A binder for this site on the zinc finger ZPR1-type domain-containing protein from Sulfolobaceae faces a mixed chemical problem. It must cover aliphatic and aromatic side chains displayed on β-strands while accommodating nearby charges and backbone groups that would otherwise bond to water. All structures and outcomes described here were computed, and none was measured.

The target sequence was: MTVSEEPKVIFEETLICPVCKSKTLKAVDYLYNTPHTGKLVLSNWYCENCGYKFRDVKPYETREPKLVEMKIENEDDLSALVYRSAFAKIVIPELGIEIEPAGMSQGYISTIEGILEILLDQVGNFCDKECEDRIRSAMEGKIKFTLIIEDESGLSFIKSEKASTRPLILTNSD

The starting minibinder, of 72 residues, was: PSPVARALMASFERRFDALRARGASEQEFVELLDTHIDDIDENAGKLSARDRDYLIGRAASKLGYQYIPPHQ

Co-folded model of the target and the binder:
């Protein structure tokens, strides 16, 4: 038997009604926790003047920055799918690689090998022949390495049972 | 695409349309992508490599994400 927790008010304002233009729209959002679906936001907005109603249920959007990490130890690991959000930084310590987010570009889906191909295509900017050879060896499964995705948006994932996720500690608060 | 691939794609599209209709967050759409990949993997024995690329590529297109398929 599952007992639901009481909703908690997280937003409460009186707003201008979009229908009657009176400042009589009672806007209340509730936070509701569930064991399996996470946090939900319940919107129940009602205009006391004209009776306009707005009701909605949506997941609570959290922007918990996260770090996703996977050790690549063999060729099969290279086939794991990755979703990288547009704001994710990629780090491969063994190869000396840090790739900053490219601004407002779209996220992409690729294999880990495909990520290495993208890096190799860009290597002429910061990578000598030895660096290129190491990336090629990594693409062939001959070098063990660690793929780290630091994502302030919290959206990125690596589709592998070997992947781990933990909170990303942001140091930008100087 | 095979009948299994078409069924999986139809399931994704139905869930996508539902999320879009209620103004869902980007996190919910990414979670849908994650679930879609799980569904593909659970049916891997019934799907060719071409089916897999179709399923991932079409889902990425609906989401506005780039899909970079395996080399070759």
């Amino acid at each position: 038997m599952t007992v639901s927790e009481e909703p908690k008010v997280i937003f409460e304002e009186t707003l201008i009604c979009p229908v009657c233009k009176s400042k009589t729209l009672k806007a209340v959002d509730y936070l509701y926790n569930t064991p399996h679906t996470g946090k939900l936001v319940l919107s129940n907005w009602y205009c006391e003047n004209c009776g306009y109603k707005f009701r909605d249920v949506k997941p609570y959007e959290t922007r918990e920055p996260k770090l996703v990490e996977m050790k690549i130890e063999n060729e099969d690991d290279l086939s794991a799918l990755v979703y990288r959000s547009a704001f994710a930084k990629i780090v491969i310590p063994e190869l000396g690689i840090e790739i900053e987010p490219a601004g407002m570009s779209q996220g992409y889906i690729s294999t880990i090998e495909g990520i290495l191909e993208i890096l190799l295509d860009q290597v002429g900017n910061f990578c000598d022949k030895e660096c290129e050879d190491r990336i090629r060896s990594a693409m062939e499964g001959k070098i063990k390495f660690t793929l780290i995705i630091e994502d302030e948006s919290g959206l990125s994932f690596i589709k592998s049972e070997k992947a781990s996720t933990r909170p990303l500690i942001l140091t930008n608060s100087d | 695409p095979s009948p299994v691939a078409r069924a999986l794609m139809a399931s994704f599209e139905r869930r996508f349309d539902a999320l879009r209709a209620r103004g869902a967050s980007e996190q919910e759409f990414v979670e849908l992508l994650d679930t879609h990949i799980d569904d593909i993997d659970e049916n891997a024995g019934k799907l060719s490599a071409r089916d897999r690329d179709y399923l991932i590529g079409r889902a990425a297109s609906k989401l506005g994400y780039q899909y970079i398929p395996p080399h070759q």

The binder's second helix lay across the target's Leu81, Tyr83, Ile109, Leu155 and Phe157, and its C-terminal loop paired with the target's backbone at Gly107 and Ile109. This design was the first current lead, and mutations were made only in the binder.

Trial 1 changed valine 30 to leucine and leucine 33 to phenylalanine in the second helix. Both original residues touched the target's Tyr83 and Phe157, with Val30 also reaching Leu155 and Leu33 reaching Ile109. Predicted affinity fell sharply. The binder shifted, both positions lost Tyr83, and Leu30 kept only Leu155, suggesting that the bulkier pair could not settle onto this patch.

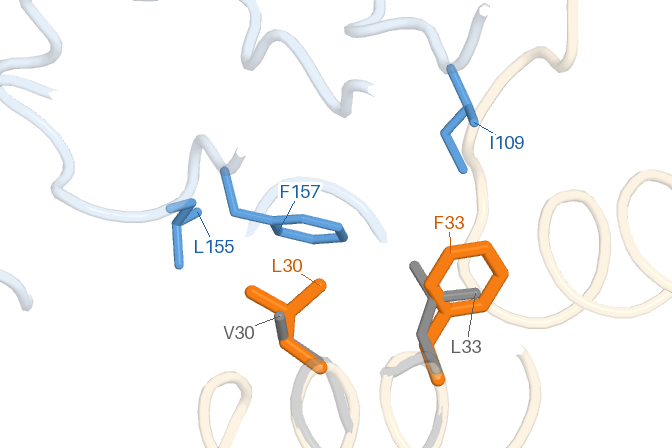
Leucine 33 to phenylalanine and valine 30 to leucine are overlaid on the new pose near target Ile109, Leu155 and Phe157, with old side chains gray, new ones orange and target residues blue. These views use one predicted model apiece and draw its polar contacts as dashes; a bond that most other predictions lack is treated as absent in the text.

Trial 2 changed glutamate 26 to methionine and glutamate 28 to leucine in the same helix. Glu26 rested against the target's Leu155, whereas Glu28 had no consistent partner. The pair was predicted to be tolerated, without gain, and was not retained. Met26 still met Leu155, and a shift in pose brought the binder's Asp34 to the target's Tyr83 while reducing packing on Phe157, changes that may have cancelled out.

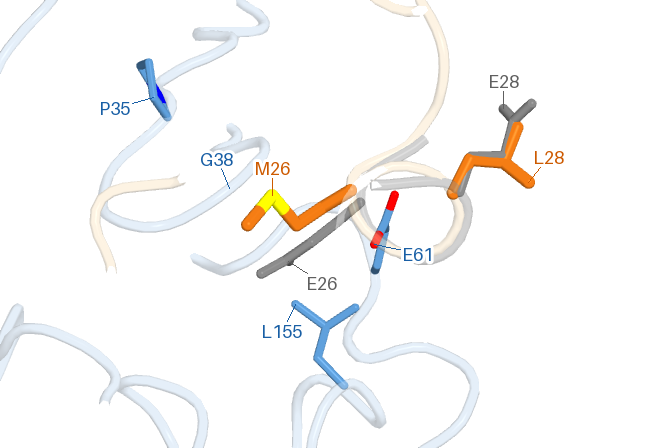
Glutamate 26 to methionine and glutamate 28 to leucine are overlaid on the new pose near target Glu61 and Leu155.

Trial 3 combined valine 30 to isoleucine, over the target's Tyr83, Leu155 and Phe157, with isoleucine 68 to valine. In the binder's loop, Ile68 touched the target's Tyr108, Ser110 and Ile118 and paired with the backbone of Ile109. The modelled interaction became much weaker. Ile30 kept the same partners, while Val68 lost Tyr108 and gained a backbone hydrogen bond to Ser110. These modest differences did not readily explain the large loss.

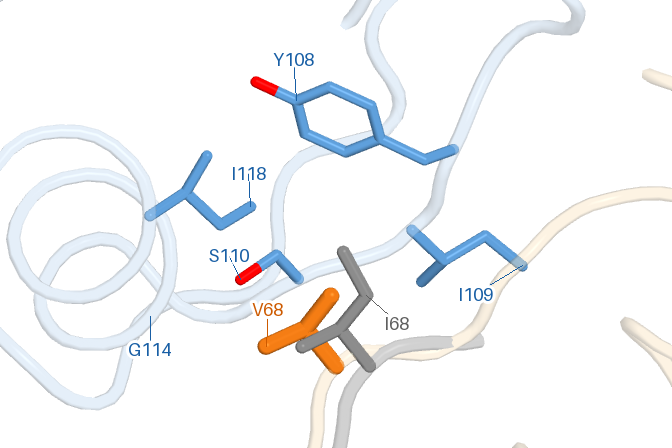
Isoleucine 68 to valine is shown with target Tyr108, Ile109, Ser110 and Ile118.

Trial 4 changed aspartate 38 to leucine and tyrosine 67 to tryptophan. Asp38, on the second helix, formed a salt bridge with the target's Lys159, and Tyr67, in the loop, lay against its Ile109. The result was computed to be strongly unfavorable. Trp67 additionally reached the target's Leu81 and Ser110, but Leu38 only grazed Lys159. Depriving the lysine of a polar partner may have outweighed the added packing.

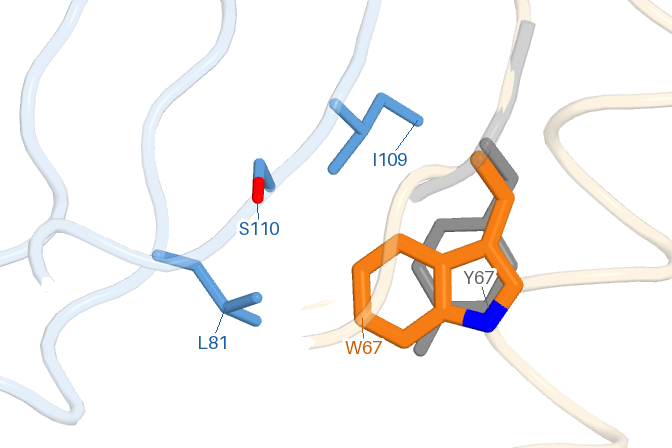
Tyrosine 67 to tryptophan is shown with target Leu81, Ile109 and Ser110.

Trial 5 changed isoleucine 37 to tryptophan and tyrosine 65 to glutamine. The helical Ile37 contacted the target's Leu81, Phe157 and Lys159, while the loop's Tyr65 covered its Tyr83 and Gly107. The mutations were predicted to be severely damaging. No reliable binding arrangement emerged, so crowding by tryptophan and loss of the tyrosine ring remained only possible causes.

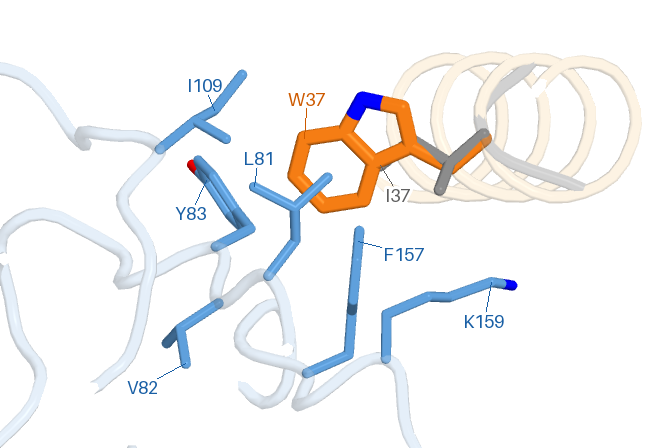
Isoleucine 37 to tryptophan is superimposed on the earlier pose near target Leu81, Phe157 and Lys159.

Trial 6 paired aspartate 34 to phenylalanine with tyrosine 67 to valine. Asp34 leaned on the target's Phe157 and formed a salt bridge with Lys159, and Tyr67 touched its Ile109. Predicted affinity dropped steeply, and the binder could not be placed with confidence. Removing the charge or shrinking the loop side chain could have been responsible.

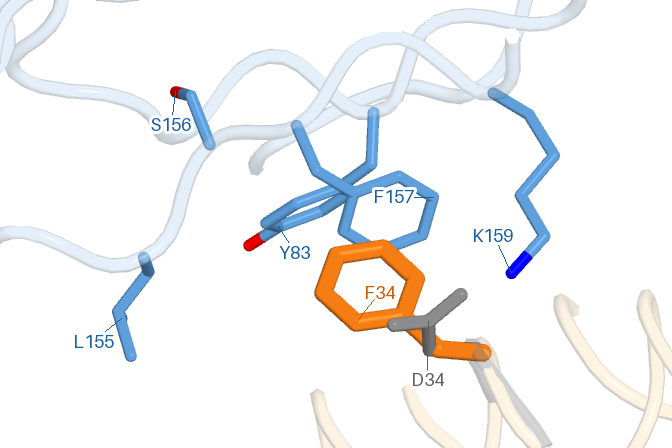
Aspartate 34 to phenylalanine is superimposed on the earlier pose near target Phe157 and Lys159.

Trial 7 changed glutamine 27 to threonine and valine 30 to tyrosine. Both original residues met the target's Leu155, and Val30 also met Tyr83 and Phe157. This was predicted to weaken binding greatly. The geometry of the complex was uncertain, although a phenol ring was plausibly too large for the space that valine had occupied.

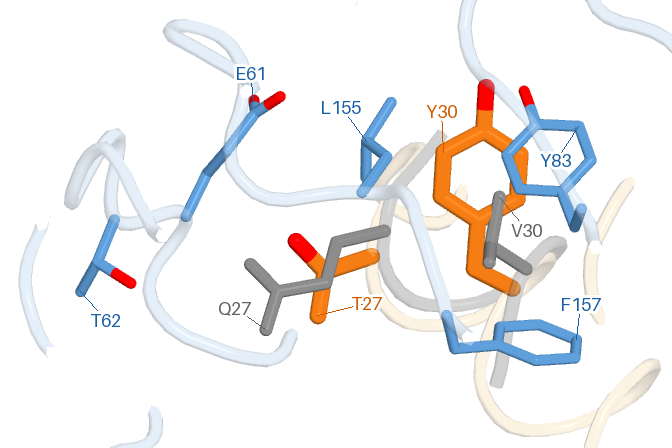
Valine 30 to tyrosine and glutamine 27 to threonine are superimposed on the earlier pose near target Tyr83, Leu155 and Phe157.

Trial 8 changed isoleucine 37 to phenylalanine and isoleucine 68 to threonine. The former side chain touched the target's Leu81, Phe157 and Lys159, and the latter its Tyr108, Ser110 and Ile118. Predicted affinity rose, and the variant became the current lead. Phe37 kept its partners and added the target's Ile109. Thr68 preserved the backbone pairing and traded nonpolar packing for a hydrogen bond to Tyr108. Fuller coverage by the flat ring, the new polar contact, or both may have helped.

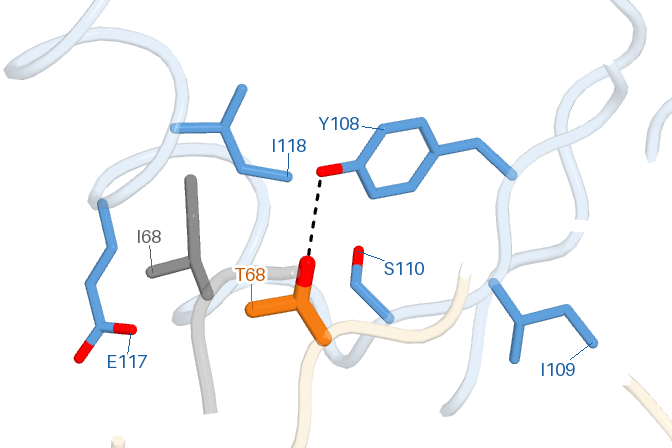
Isoleucine 68 to threonine is shown with target Tyr108, Ile109, Ser110 and Ile118.

Trial 9 changed arginine 52 to alanine and leucine 63 to phenylalanine in the third helix. Arg52 only brushed the target's Ser79 and Leu81, and Leu63 made no lasting contact. The modelled interaction grew far weaker. Ala52 had no regular partner, while Phe63 reached the target's Thr37, Tyr83 and Ile109. However, the binder's Gln66 lost its backbone bond to the target's Gly107, and Tyr67 left Ile109, suggesting that the new packing came at the loop's expense.

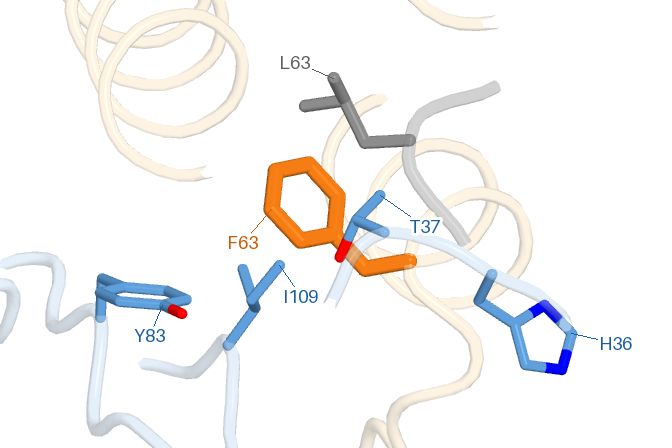
Leucine 63 to phenylalanine is shown with target His36, Thr37, Tyr83 and Ile109.

Trial 10 combined glutamate 26 to lysine, beside the target's Leu155, with valine 30 to leucine, over its Tyr83, Leu155 and Phe157. The combination was computed to be highly unfavorable and gave no dependable pose. Enlarging Val30 had again accompanied a large loss, consistent with limited room, although the charge reversal could also have contributed.

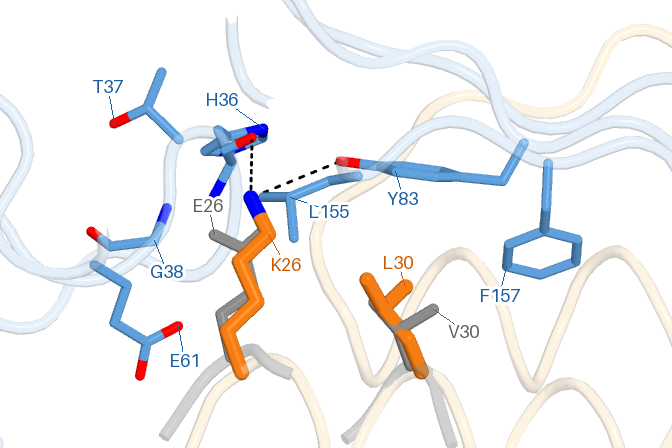
Glutamate 26 to lysine and valine 30 to leucine are shown with target Glu61, Tyr83, Leu155 and Phe157.

Trial 11 changed aspartate 34 to tyrosine and glycine 64 to threonine. Asp34 touched the target's Phe157 and held Lys159 through a salt bridge and a backbone hydrogen bond, while Gly64, in the loop, skimmed its Gln106. The pair was predicted to be very damaging, and the binder's placement was unresolved. Possible causes included the lost charge pairing and the loss of glycine's backbone freedom.

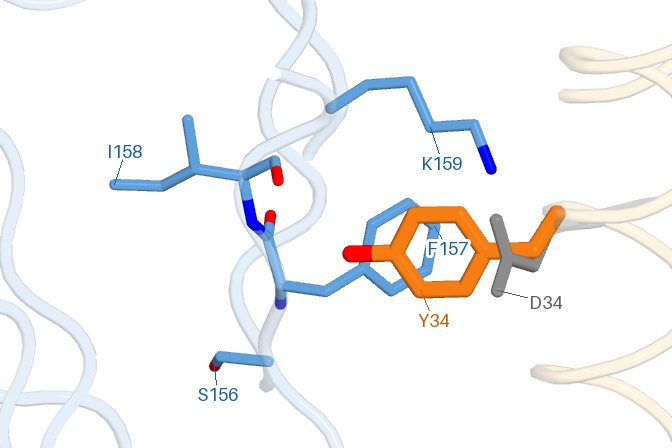
Aspartate 34 to tyrosine is superimposed on the earlier pose near target Phe157 and Lys159.

Trial 12 changed glutamate 26 to aspartate, against the target's Leu155, and aspartate 34 to isoleucine, against its Phe157 and Lys159. Predicted affinity fell. Asp26 kept Leu155 but lay close to the target's negatively charged Glu61, and Ile34 kept only Phe157. Repulsion and the lost bonds to Lys159 were both plausible costs, perhaps softened by a new salt bridge from the binder's Asp41 to that lysine.

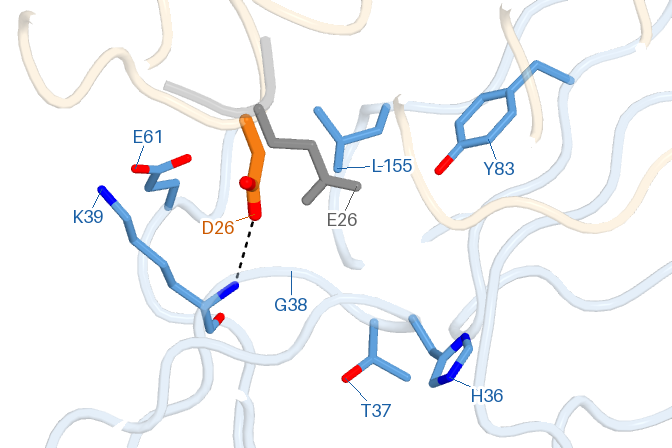
Glutamate 26 to aspartate is shown with target Glu61 and Leu155.

Trial 13 changed glutamine 27 to arginine and aspartate 38 to serine. In the current lead, Gln27 contacted the target's Arg63 and Leu155, and Asp38 formed a salt bridge with its Lys159. The mutations were predicted to strengthen binding, and both were carried forward. Arg27 retained Leu155, Ser38 hydrogen-bonded to Lys159, and the binder's Ser25 gained a hydrogen bond to the target's Glu61. A hydroxyl apparently sufficed beside the lysine, and positive charge may have suited the region around Glu61, although Arg27 formed no salt bridge.

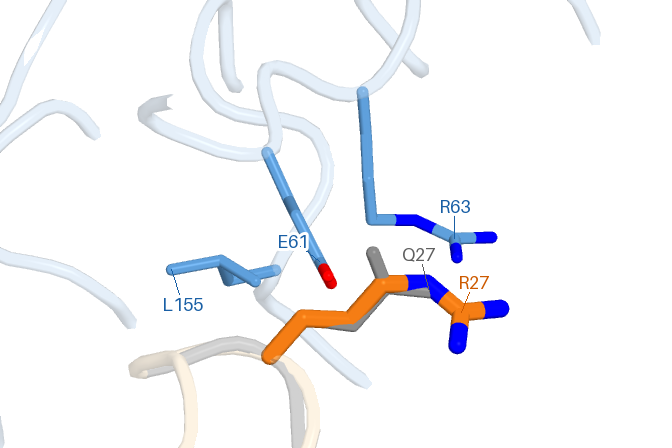
Glutamine 27 to arginine is overlaid on the new pose near target Glu61, Arg63 and Leu155.

Trial 14 changed arginine 27 to glutamate and tyrosine 65 to serine. Arg27 lay on the target's Leu155, while Tyr65 hydrogen-bonded to its Tyr83 and nestled among that residue, Gln106, Gly107 and Ile109. The modelled interaction weakened greatly. The binder adopted a different pose in which neither new residue held a contact. Serine was probably too small to replace the ring, and glutamate may have been repelled by the target's Glu61.

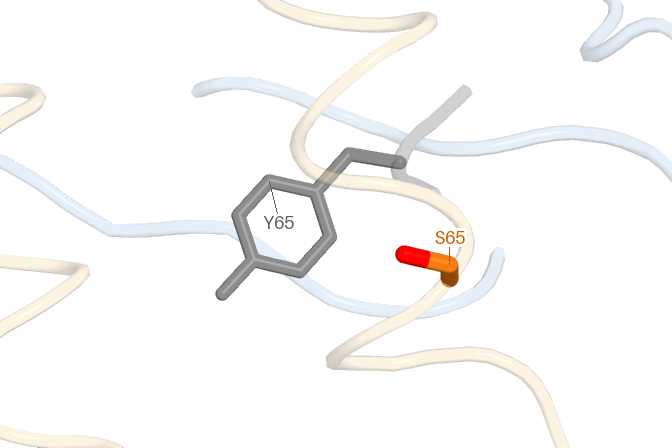
Tyrosine 65 to serine is overlaid on the new pose, with no target residue close enough to be drawn.

Trial 15 changed arginine 27 to tyrosine, beside the target's Leu155, and threonine 68 to tryptophan. Thr68 touched and hydrogen-bonded to the target's Tyr108 and paired with the backbone of Ile109. The outcome was computed to be unfavorable. Tyr27 added the target's Arg63 and Trp68 added its Ile118, but the hydrogen bond to Tyr108 disappeared. Extra packing seemingly did not repay the loss of that bond or of the arginine.

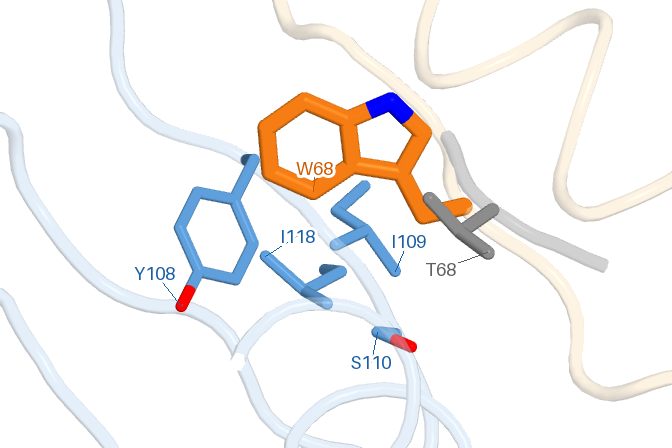
Threonine 68 to tryptophan is shown with target Tyr108, Ile109, Ser110 and Ile118.

Trial 16 combined arginine 27 to tyrosine with isoleucine 56 to tyrosine. Arg27 contacted the target's Leu155, and Ile56 reached its Leu81 from the third helix. Predicted affinity fell drastically, and no trustworthy pose was obtained. Because Tyr27 had allowed a defined complex in the preceding trial, crowding at position 56 was the likelier, though unproven, cause.

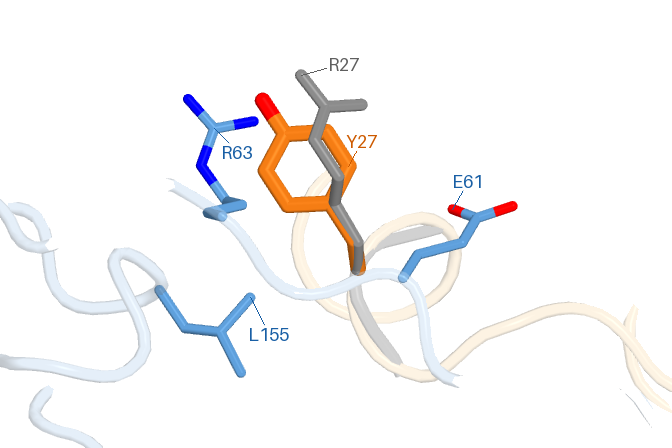
Arginine 27 to tyrosine is superimposed on the earlier pose near target Glu61, Arg63 and Leu155.

The best design overall came from trial 13 and differed from the start by carrying Arg27, Phe37, Ser38 and Thr68. Its interface was modelled with confidence and computed to be far more favorable than that of the start. Its sequence was: PSPVARALMASFERRFDALRARGASEREFVELLDTHFSDIDENAGKLSARDRDYLIGRAASKLGYQYTPPHQ

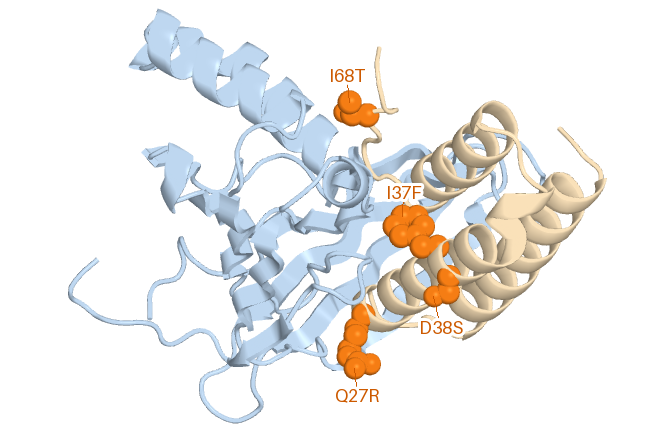
The final complex is shown with the target pale blue, the binder pale orange and side chains that differ from the start as orange spheres.

Because mutations always came in pairs, the preferences of individual positions remained inferences. The predictions favored a hydrophobic helical face over the target's Leu81, Tyr83, Ile109, Leu155 and Phe157, with a compact valine at binder position 30, leucine at 33 and phenylalanine at 37, supported by isoleucine at 56. Around this face they favored polar residues: Asp34 and Ser38 toward the target's Lys159, Ser25 toward its Glu61, and the long Arg27 along its Leu155. In the loop, they favored backbone pairing of Gln66 and Thr68 with the target's Gly107 and Ile109, tyrosines at 65 and 67, and a small hydroxyl-bearing side chain at 68 for the target's Tyr108. They argued against added bulk at 30, 33 or 56, nonpolar or aromatic replacements at 34 and 38, removal of the ring at 65, and new packing gained at the cost of the loop's hold on the target strand.